The target is the PNT domain of the human ETS-related transcription factor Elf-3.

Target sequence: NPQMSLEGTEKASWLGEQPQFWSKTQVLDWISYQVEKNKYDASAIDFSRCDMDGATLCNCALEELRLVFGPLGDQLHAQLRDLTSSS

Starting antibody Fv, numbered sequentially along each chain: VH: EVQLVQSGAEVKKPGSSVKVSCKASGGTSSNNYVSWVRQAPGQGLEWMGGIILRFGTTNYAQKFQGRVTITADESTSTAYMELSSLRSEDTAVYYCARLIGASEDDSYYSWGQGTLVTVSS VL: NFMLTQPHSVSESPGKTVTISCTRSSGKRFSFELYWYQQRPGSAPTTVIYREDERPSGVPDRFSGSIDSSSNSASLTISGLKTEDEADYYCQSFDIYKISLVFGGGTKLTVL

The predicted pose of the binder on its target:
């Protein structure tokens, strides 16, 4: 259940949109939120690999997310499924 | 549907290198992860490493770190596996397996036909 | 590191049901996708189960997969056995800390 938050200097612009329609900036904002929310070590994440829009992100298989994000990959996958299946 | 075609069998001498290709053809290739798995005669499946074609991200099994290089050309939907410093125990059938499907919930591995690499003096 | 342990062989008669187990060696429970592959003699593997219990198009519904978290194991069940089911079967899981695929040792199914 994401809430409106101030990730960096902007509000949570990804709120209220389905993940497949997120821009690259919205994807980056959302991943940054997940890193902070789950207290992951941000230095262990190669954010240069987050250069993707929501359509691309939603098409990543679990294996791809694991290769990019390690243990965070499983969390991102689960959250994306929750977001795309909610009404 | 998507088919994976690997390069042909090779006979190599100890100390040399082999490079095996794996090309996806037919169908739409929305998923970009390719894994390389080998099988020595009479043995089970052994994972070597994998690559995300769109990002070039690789991971290698520790056993092969330093000897294996996996590369890809997304424009031709082709992945490559190069194994160096070959020894007789590297004699095996080398398979590529590509994650295919239209969505993350409907993706599974499709396997190439295998490439026999024989290492002998 | 963890290992996936499968029985070396199983056998059963045509028309019957067989279950092939896959047990994780560590105390951690299965938490993600588990794949099952069929490999007939001289052929490449083919996927028969993905995501624990899903079948690719074209795989008969007599193939099913399941997870038993209490025993840290997974199972491939093949009902209505046919002679063409005689093959080697491998389970496969993912080690998220090593970012690597892990295969079971394989099970030879004989249909007598």

All structures here are predicted, and every outcome is computed from them rather than measured.

What happens with threonine in place of light-chain Glu33, in CDR-L1? The mutant ranks just as poorly as the starting design, which remains the reference. Neither has a reliable modelled placement on the target, so there are no contacts to interpret.

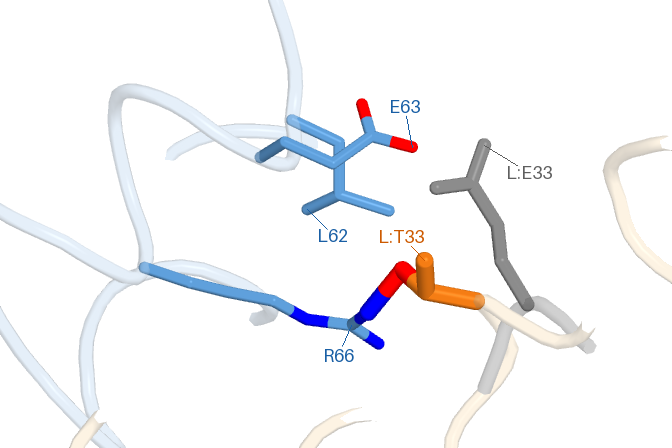
Threonine in place of light-chain Glu33 near target Leu62, Glu63 and Arg66, with the old binder overlaid on the new pose, the old side chain gray, the new one orange and target residues blue. The close-ups each come from a single predicted structure, whose polar contacts are dashed; some don't hold up in repeat predictions, and the text doesn't count them.

How does lysine fare in place of light-chain Ile99, in CDR-L3? It ranks higher, and this mutant becomes the reference. The antibody now takes a defined position, with the lysine lying against target Leu67 and Gly70 and hydrogen bonding to the backbone of target Val68. Lysine offers a greasy stem ending in a hydrogen-bond donor, which isoleucine lacks, and that pairing probably suits this mix of nonpolar surface and exposed backbone.

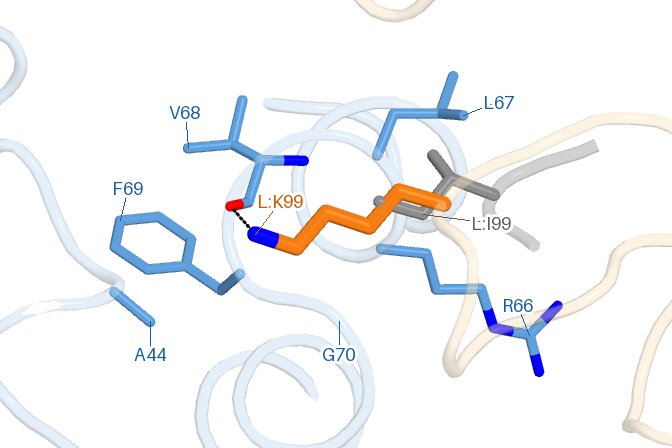
Lysine in place of light-chain Ile99, beside target Leu67, Val68 and Gly70.

What does leucine do in place of heavy-chain Phe55, in CDR-H2? The mutant ranks lower, so phenylalanine stays. Its ring nestles among target Arg49, Met52, Cys60, Val68 and Phe69, whereas with leucine the antibody has no dependable placement. This largely hydrophobic patch seems to need the size or flat shape of the ring.

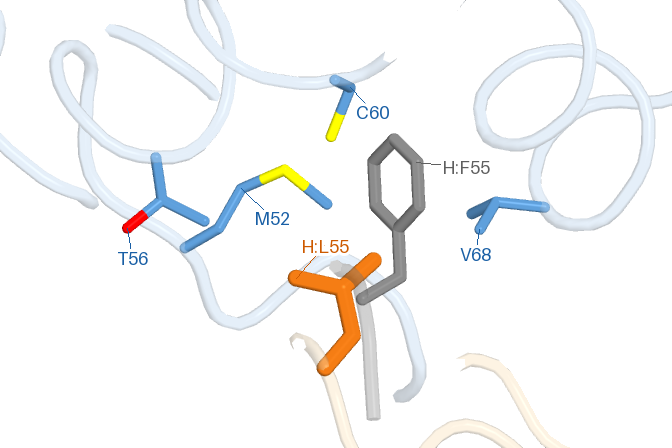
Leucine in place of heavy-chain Phe55, overlaid near target Met52, Cys60 and Val68.

What about arginine in place of heavy-chain Asn32, in CDR-H1? This mutant ranks far higher and takes over as the reference. Asparagine only grazes target Glu64, but arginine lies along it, forms a salt bridge with it, and hydrogen bonds to both the side chain and backbone of target Asn59. The added reach and complementary charge likely explain the gain, which comes even though light-chain Ile96 loses touch with target Arg66.

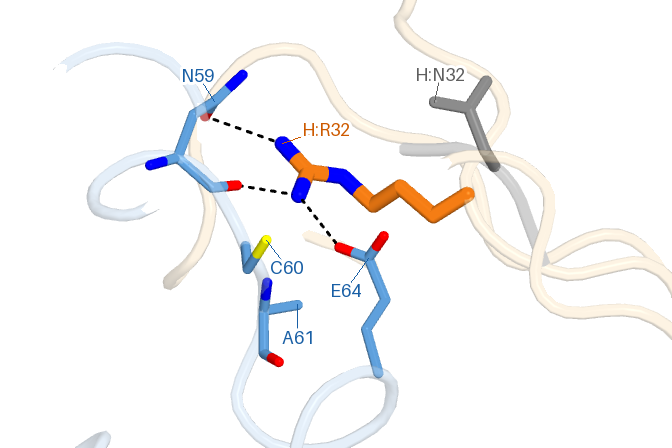
Arginine in place of heavy-chain Asn32, with target Asn59 and Glu64.

Where does asparagine in place of heavy-chain Leu99, in CDR-H3, leave the design? It ranks lower, and the edit is dropped. Leucine rests against target Glu63, while asparagine finds no lasting partner. Heavy-chain Arg32 also loses its salt bridge to target Glu64 and its bond to the target Asn59 side chain, so a bulky residue here may help hold neighboring contacts in position.

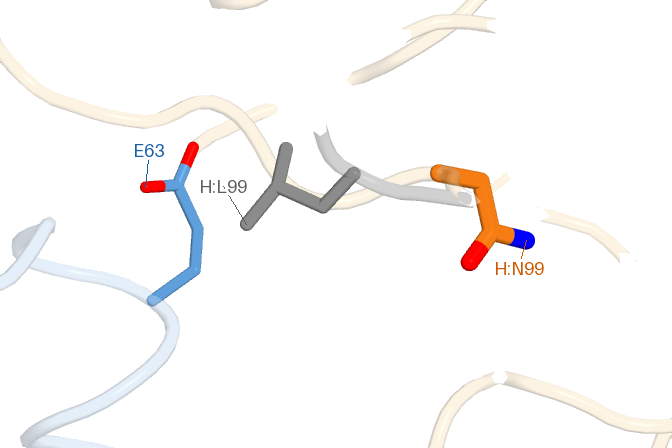
Asparagine in place of heavy-chain Leu99, near target Glu63.

What follows from glutamine in place of light-chain Glu33? The mutant ranks higher and is the new reference. Glutamate forms a salt bridge with target Arg66 but sits close to the like charge of target Glu63. Neutral glutamine settles against target Leu62 and Glu63, and light-chain Ile96 regains target Arg66. Relief of repulsion plausibly outweighs the lost bridge. Threonine also removes the charge, but its trial involves a design with no settled interface to improve.

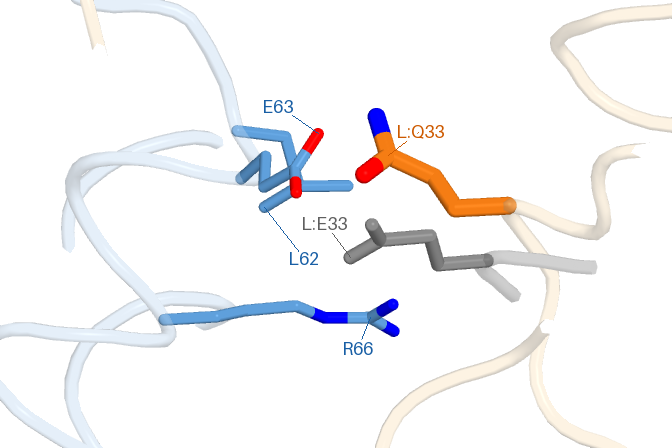
Glutamine in place of light-chain Glu33, with target Leu62, Glu63 and Arg66.

How does isoleucine compare in place of heavy-chain Arg54, in CDR-H2? It ranks lower, leaving the reference unchanged. Arginine touches target Asn59, hydrogen bonds to its backbone and forms a salt bridge with target Glu64. Isoleucine instead meets target Met52 and Cys60, and CDR-H3 loses contacts with target Asn59 too. The new hydrophobic contact apparently does not repay the polar ones lost.

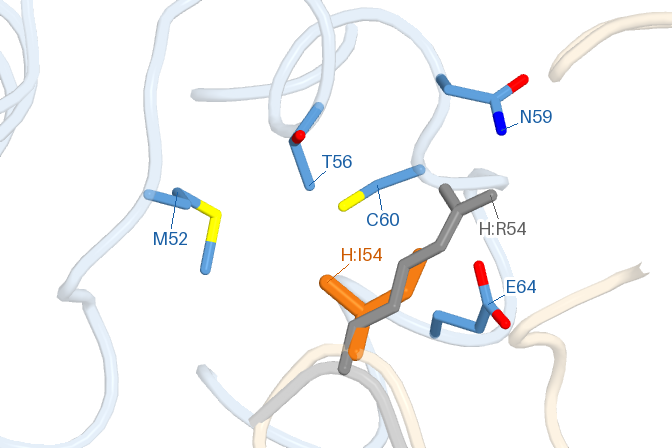
Isoleucine in place of heavy-chain Arg54, among target Met52, Asn59, Cys60 and Glu64.

What is the effect of leucine in place of light-chain Phe94, in CDR-L3? The design ranks higher, and the edit joins the reference. Phenylalanine only brushes target Glu63 and Arg66, whereas leucine fits against target Arg66 and Leu67. A smaller, branched side chain probably matches this surface better than a rigid ring.

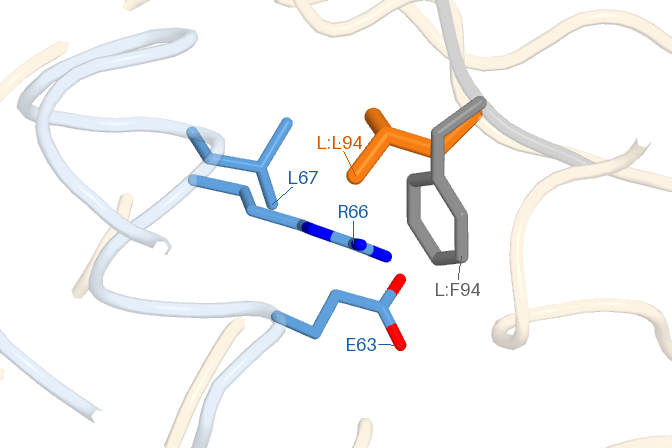
Leucine in place of light-chain Phe94, beside target Glu63, Arg66 and Leu67.

And valine in place of heavy-chain Ile52, in CDR-H2? The ranking holds about level, and isoleucine stays. Both side chains contact target Glu64, Leu67 and Val68, which suggests that isoleucine's extra carbon adds little.

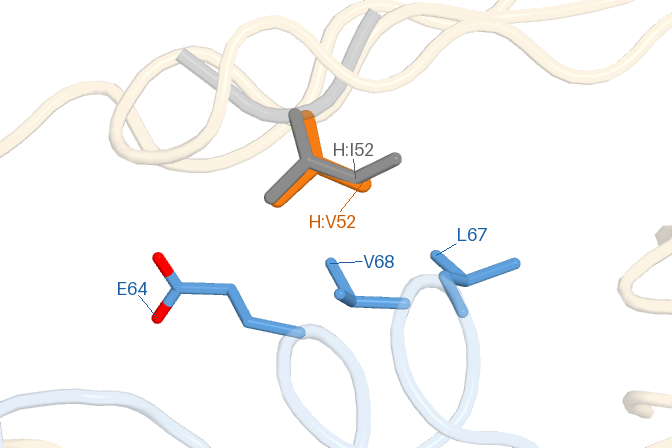
Valine in place of heavy-chain Ile52, with target Glu64, Leu67 and Val68.

What comes of arginine in place of light-chain Lys99? The mutant ranks about the same, so the reference keeps lysine. Arginine preserves the hydrogen bond to the target Val68 backbone and the contacts with target Leu67 and Gly70. It adds a hydrogen bond to target Tyr40 without evident benefit, so either long, positive donor seems to serve.

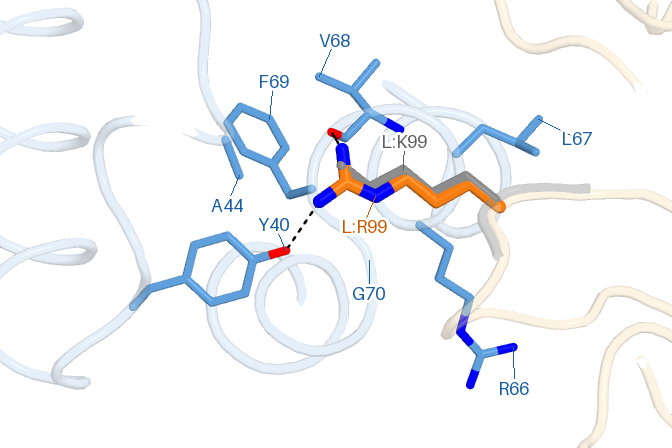
Arginine in place of light-chain Lys99, near target Tyr40, Leu67, Val68 and Gly70.

How does the design respond to arginine in place of light-chain Leu94? It ranks far lower, and leucine is retained. Where leucine fits against target Arg66 and Leu67, arginine leaves the whole antibody without a convincing position. A long, positive side chain may both crowd this spot and repel target Arg66.

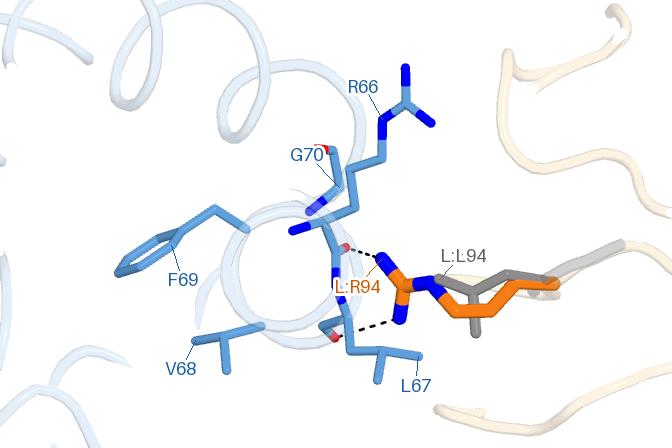
Arginine in place of light-chain Leu94, overlaid near target Arg66 and Leu67.

What does tyrosine do in place of heavy-chain Leu99? The rank is essentially unchanged, as is the reference. Tyrosine leans on target Glu63 just as leucine does. Taken with the asparagine mutant, this suggests that the position needs enough bulk to reach the target, whether aliphatic or aromatic.

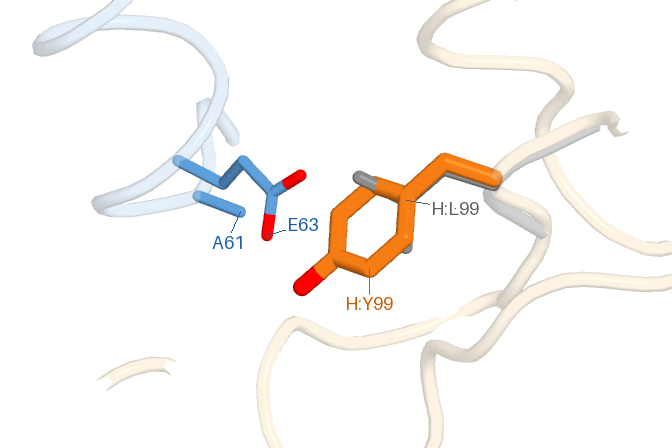
Tyrosine in place of heavy-chain Leu99, beside target Ala61 and Glu63.

How does valine fare in place of heavy-chain Tyr33, in CDR-H1? This mutant roughly ties with the reference and is not carried forward. Both residues touch target Leu67, so a small nonpolar side chain appears sufficient for that contact.

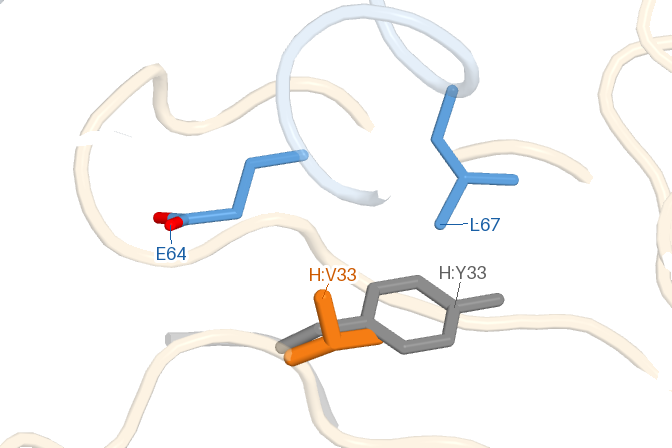
Valine in place of heavy-chain Tyr33, with target Glu64 and Leu67.

What happens with tryptophan in place of heavy-chain Gly56, in CDR-H2? It ranks about level, and glycine remains. Glycine scarcely reaches target Arg49, while tryptophan lies against it and hydrogen bonds to it through its own backbone. However, heavy-chain Phe55 loses target Arg49 and CDR-H3 loses contacts with target Ala61 and Glu63, so gains and losses may cancel.

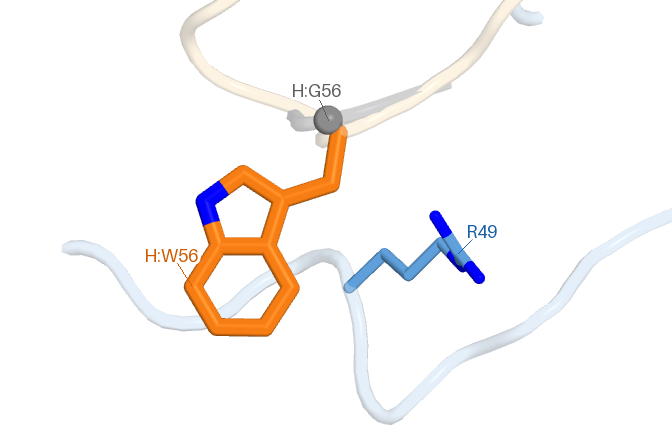
Tryptophan in place of heavy-chain Gly56, next to target Arg49.

What about methionine in place of heavy-chain Asn59, in CDR-H2? The mutant ranks far lower and is set aside. Asparagine hydrogen bonds to the backbone of target Leu67, a residue that methionine merely touches. The antibody shifts, and heavy-chain Arg32 and Ile52 no longer lie against target Glu64. Since the same hydrogen bond disappears at no cost with valine in place of heavy-chain Ile52, displacement by the longer side chain may be the greater problem.

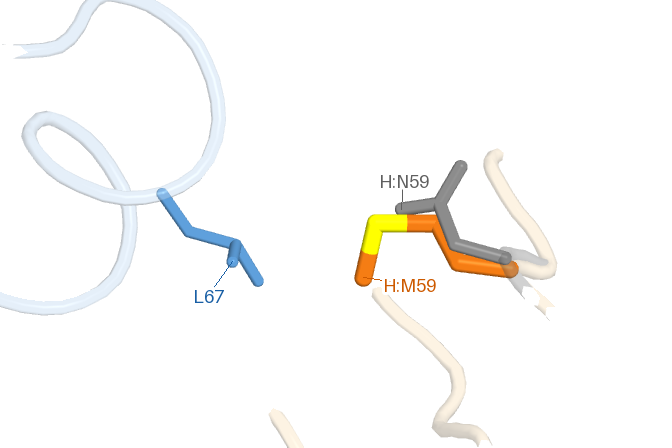
Methionine in place of heavy-chain Asn59, overlaid near target Leu67.

Where does lysine in place of heavy-chain Arg54 stand? It ranks alongside the reference, which keeps arginine. Lysine gives up the salt bridge with target Glu64, but contacts target Thr56, Asn59 and Cys60 and hydrogen bonds to that asparagine. Compared with isoleucine, this suggests that a positive donor reaching target Asn59 matters more than the bridge itself.

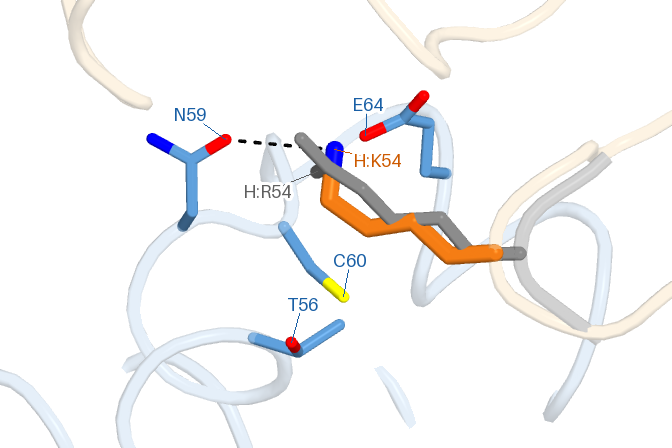
Lysine in place of heavy-chain Arg54, among target Thr56, Asn59, Cys60 and Glu64.

What results from leucine in place of heavy-chain Glu104, in CDR-H3? The design ranks far lower, so glutamate stays. Glutamate touches target Asn59 and Ala61, hydrogen bonds to target His77 and forms a salt bridge with target Arg81. Leucine contacts target Cys58, His77 and Leu80 and makes backbone hydrogen bonds, but cannot replace the charge pair. That loss is a likely cause, perhaps compounded by heavy-chain Tyr109 losing its hydrogen bond to target Glu63.

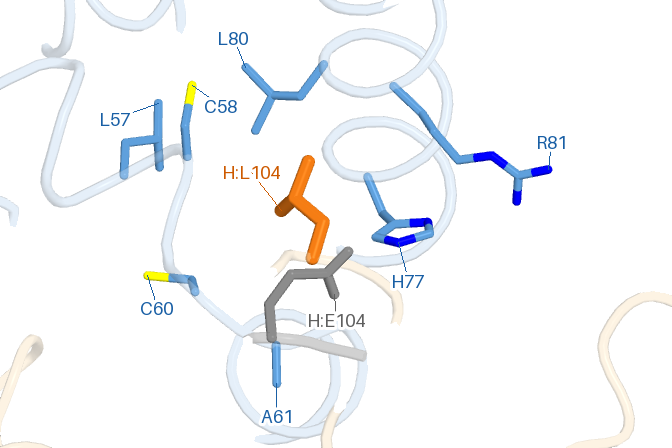
Leucine in place of heavy-chain Glu104, with target Cys58, His77, Leu80 and Arg81.

How does phenylalanine compare in place of light-chain Lys99? The mutant ranks lower and is not kept. The ring covers target Val68, Phe69 and Gly70 but cannot donate lysine's hydrogen bond to the target backbone, and heavy-chain Arg54 loses its hold on target Asn59. Both nonpolar residues tried here trail lysine while arginine matches it, which points to a need for a positive, donating tip.

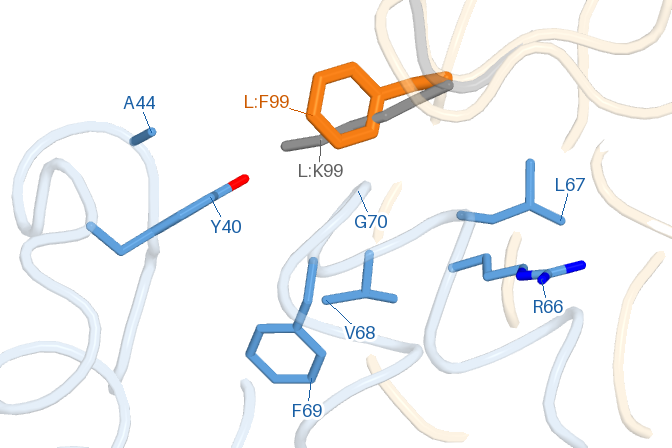
Phenylalanine in place of light-chain Lys99, beside target Val68, Phe69 and Gly70.

The best design overall carries arginine in place of heavy-chain Asn32, glutamine in place of light-chain Glu33, leucine in place of light-chain Phe94 and lysine in place of light-chain Ile99. It ranks far higher than the start, and its interface is predicted with confidence.

Its sequence: VH: EVQLVQSGAEVKKPGSSVKVSCKASGGTSSNRYVSWVRQAPGQGLEWMGGIILRFGTTNYAQKFQGRVTITADESTSTAYMELSSLRSEDTAVYYCARLIGASEDDSYYSWGQGTLVTVSS VL: NFMLTQPHSVSESPGKTVTISCTRSSGKRFSFQLYWYQQRPGSAPTTVIYREDERPSGVPDRFSGSIDSSSNSASLTISGLKTEDEADYYCQSLDIYKKSLVFGGGTKLTVL

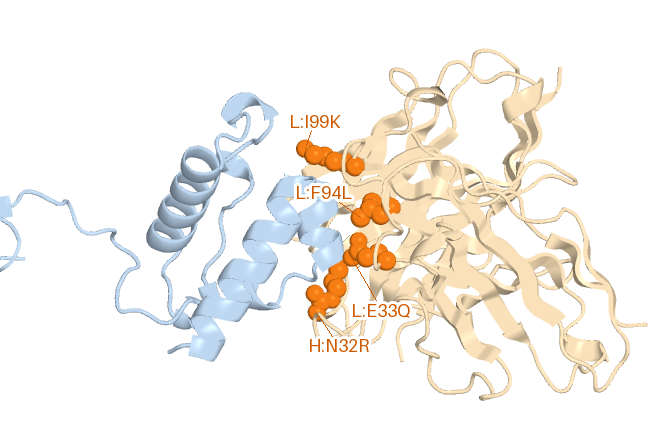
The whole final complex, with the target pale blue, the binder pale orange and side chains that differ from the start as orange spheres.

Against this mostly helical site, the predictions favor an aromatic anchor surrounded by well-matched polar groups. Heavy-chain Phe55 covers the patch around target Met52, Val68 and Phe69. Arginine at heavy-chain 32 engages target Asn59 and Glu64, arginine or lysine at heavy-chain 54 also reaches target Asn59, and heavy-chain Glu104 pairs with target His77 and Arg81. On the light chain, the models prefer lysine or arginine at 99 for the target Val68 backbone, leucine at 94 against target Arg66 and Leu67, and neutral glutamine at 33 beside target Glu63. Heavy-chain 59 does best as compact asparagine and heavy-chain 99 as bulky leucine or tyrosine, while heavy-chain 33, 52 and 56 tolerate the changes tried.

The predictions disfavor nonpolar replacements at heavy-chain 54, 59 and 104 or light-chain 99, leucine at heavy-chain 55, and a short polar residue at heavy-chain 99. They also argue against placing like charges together, as with glutamate at light-chain 33 or arginine at light-chain 94.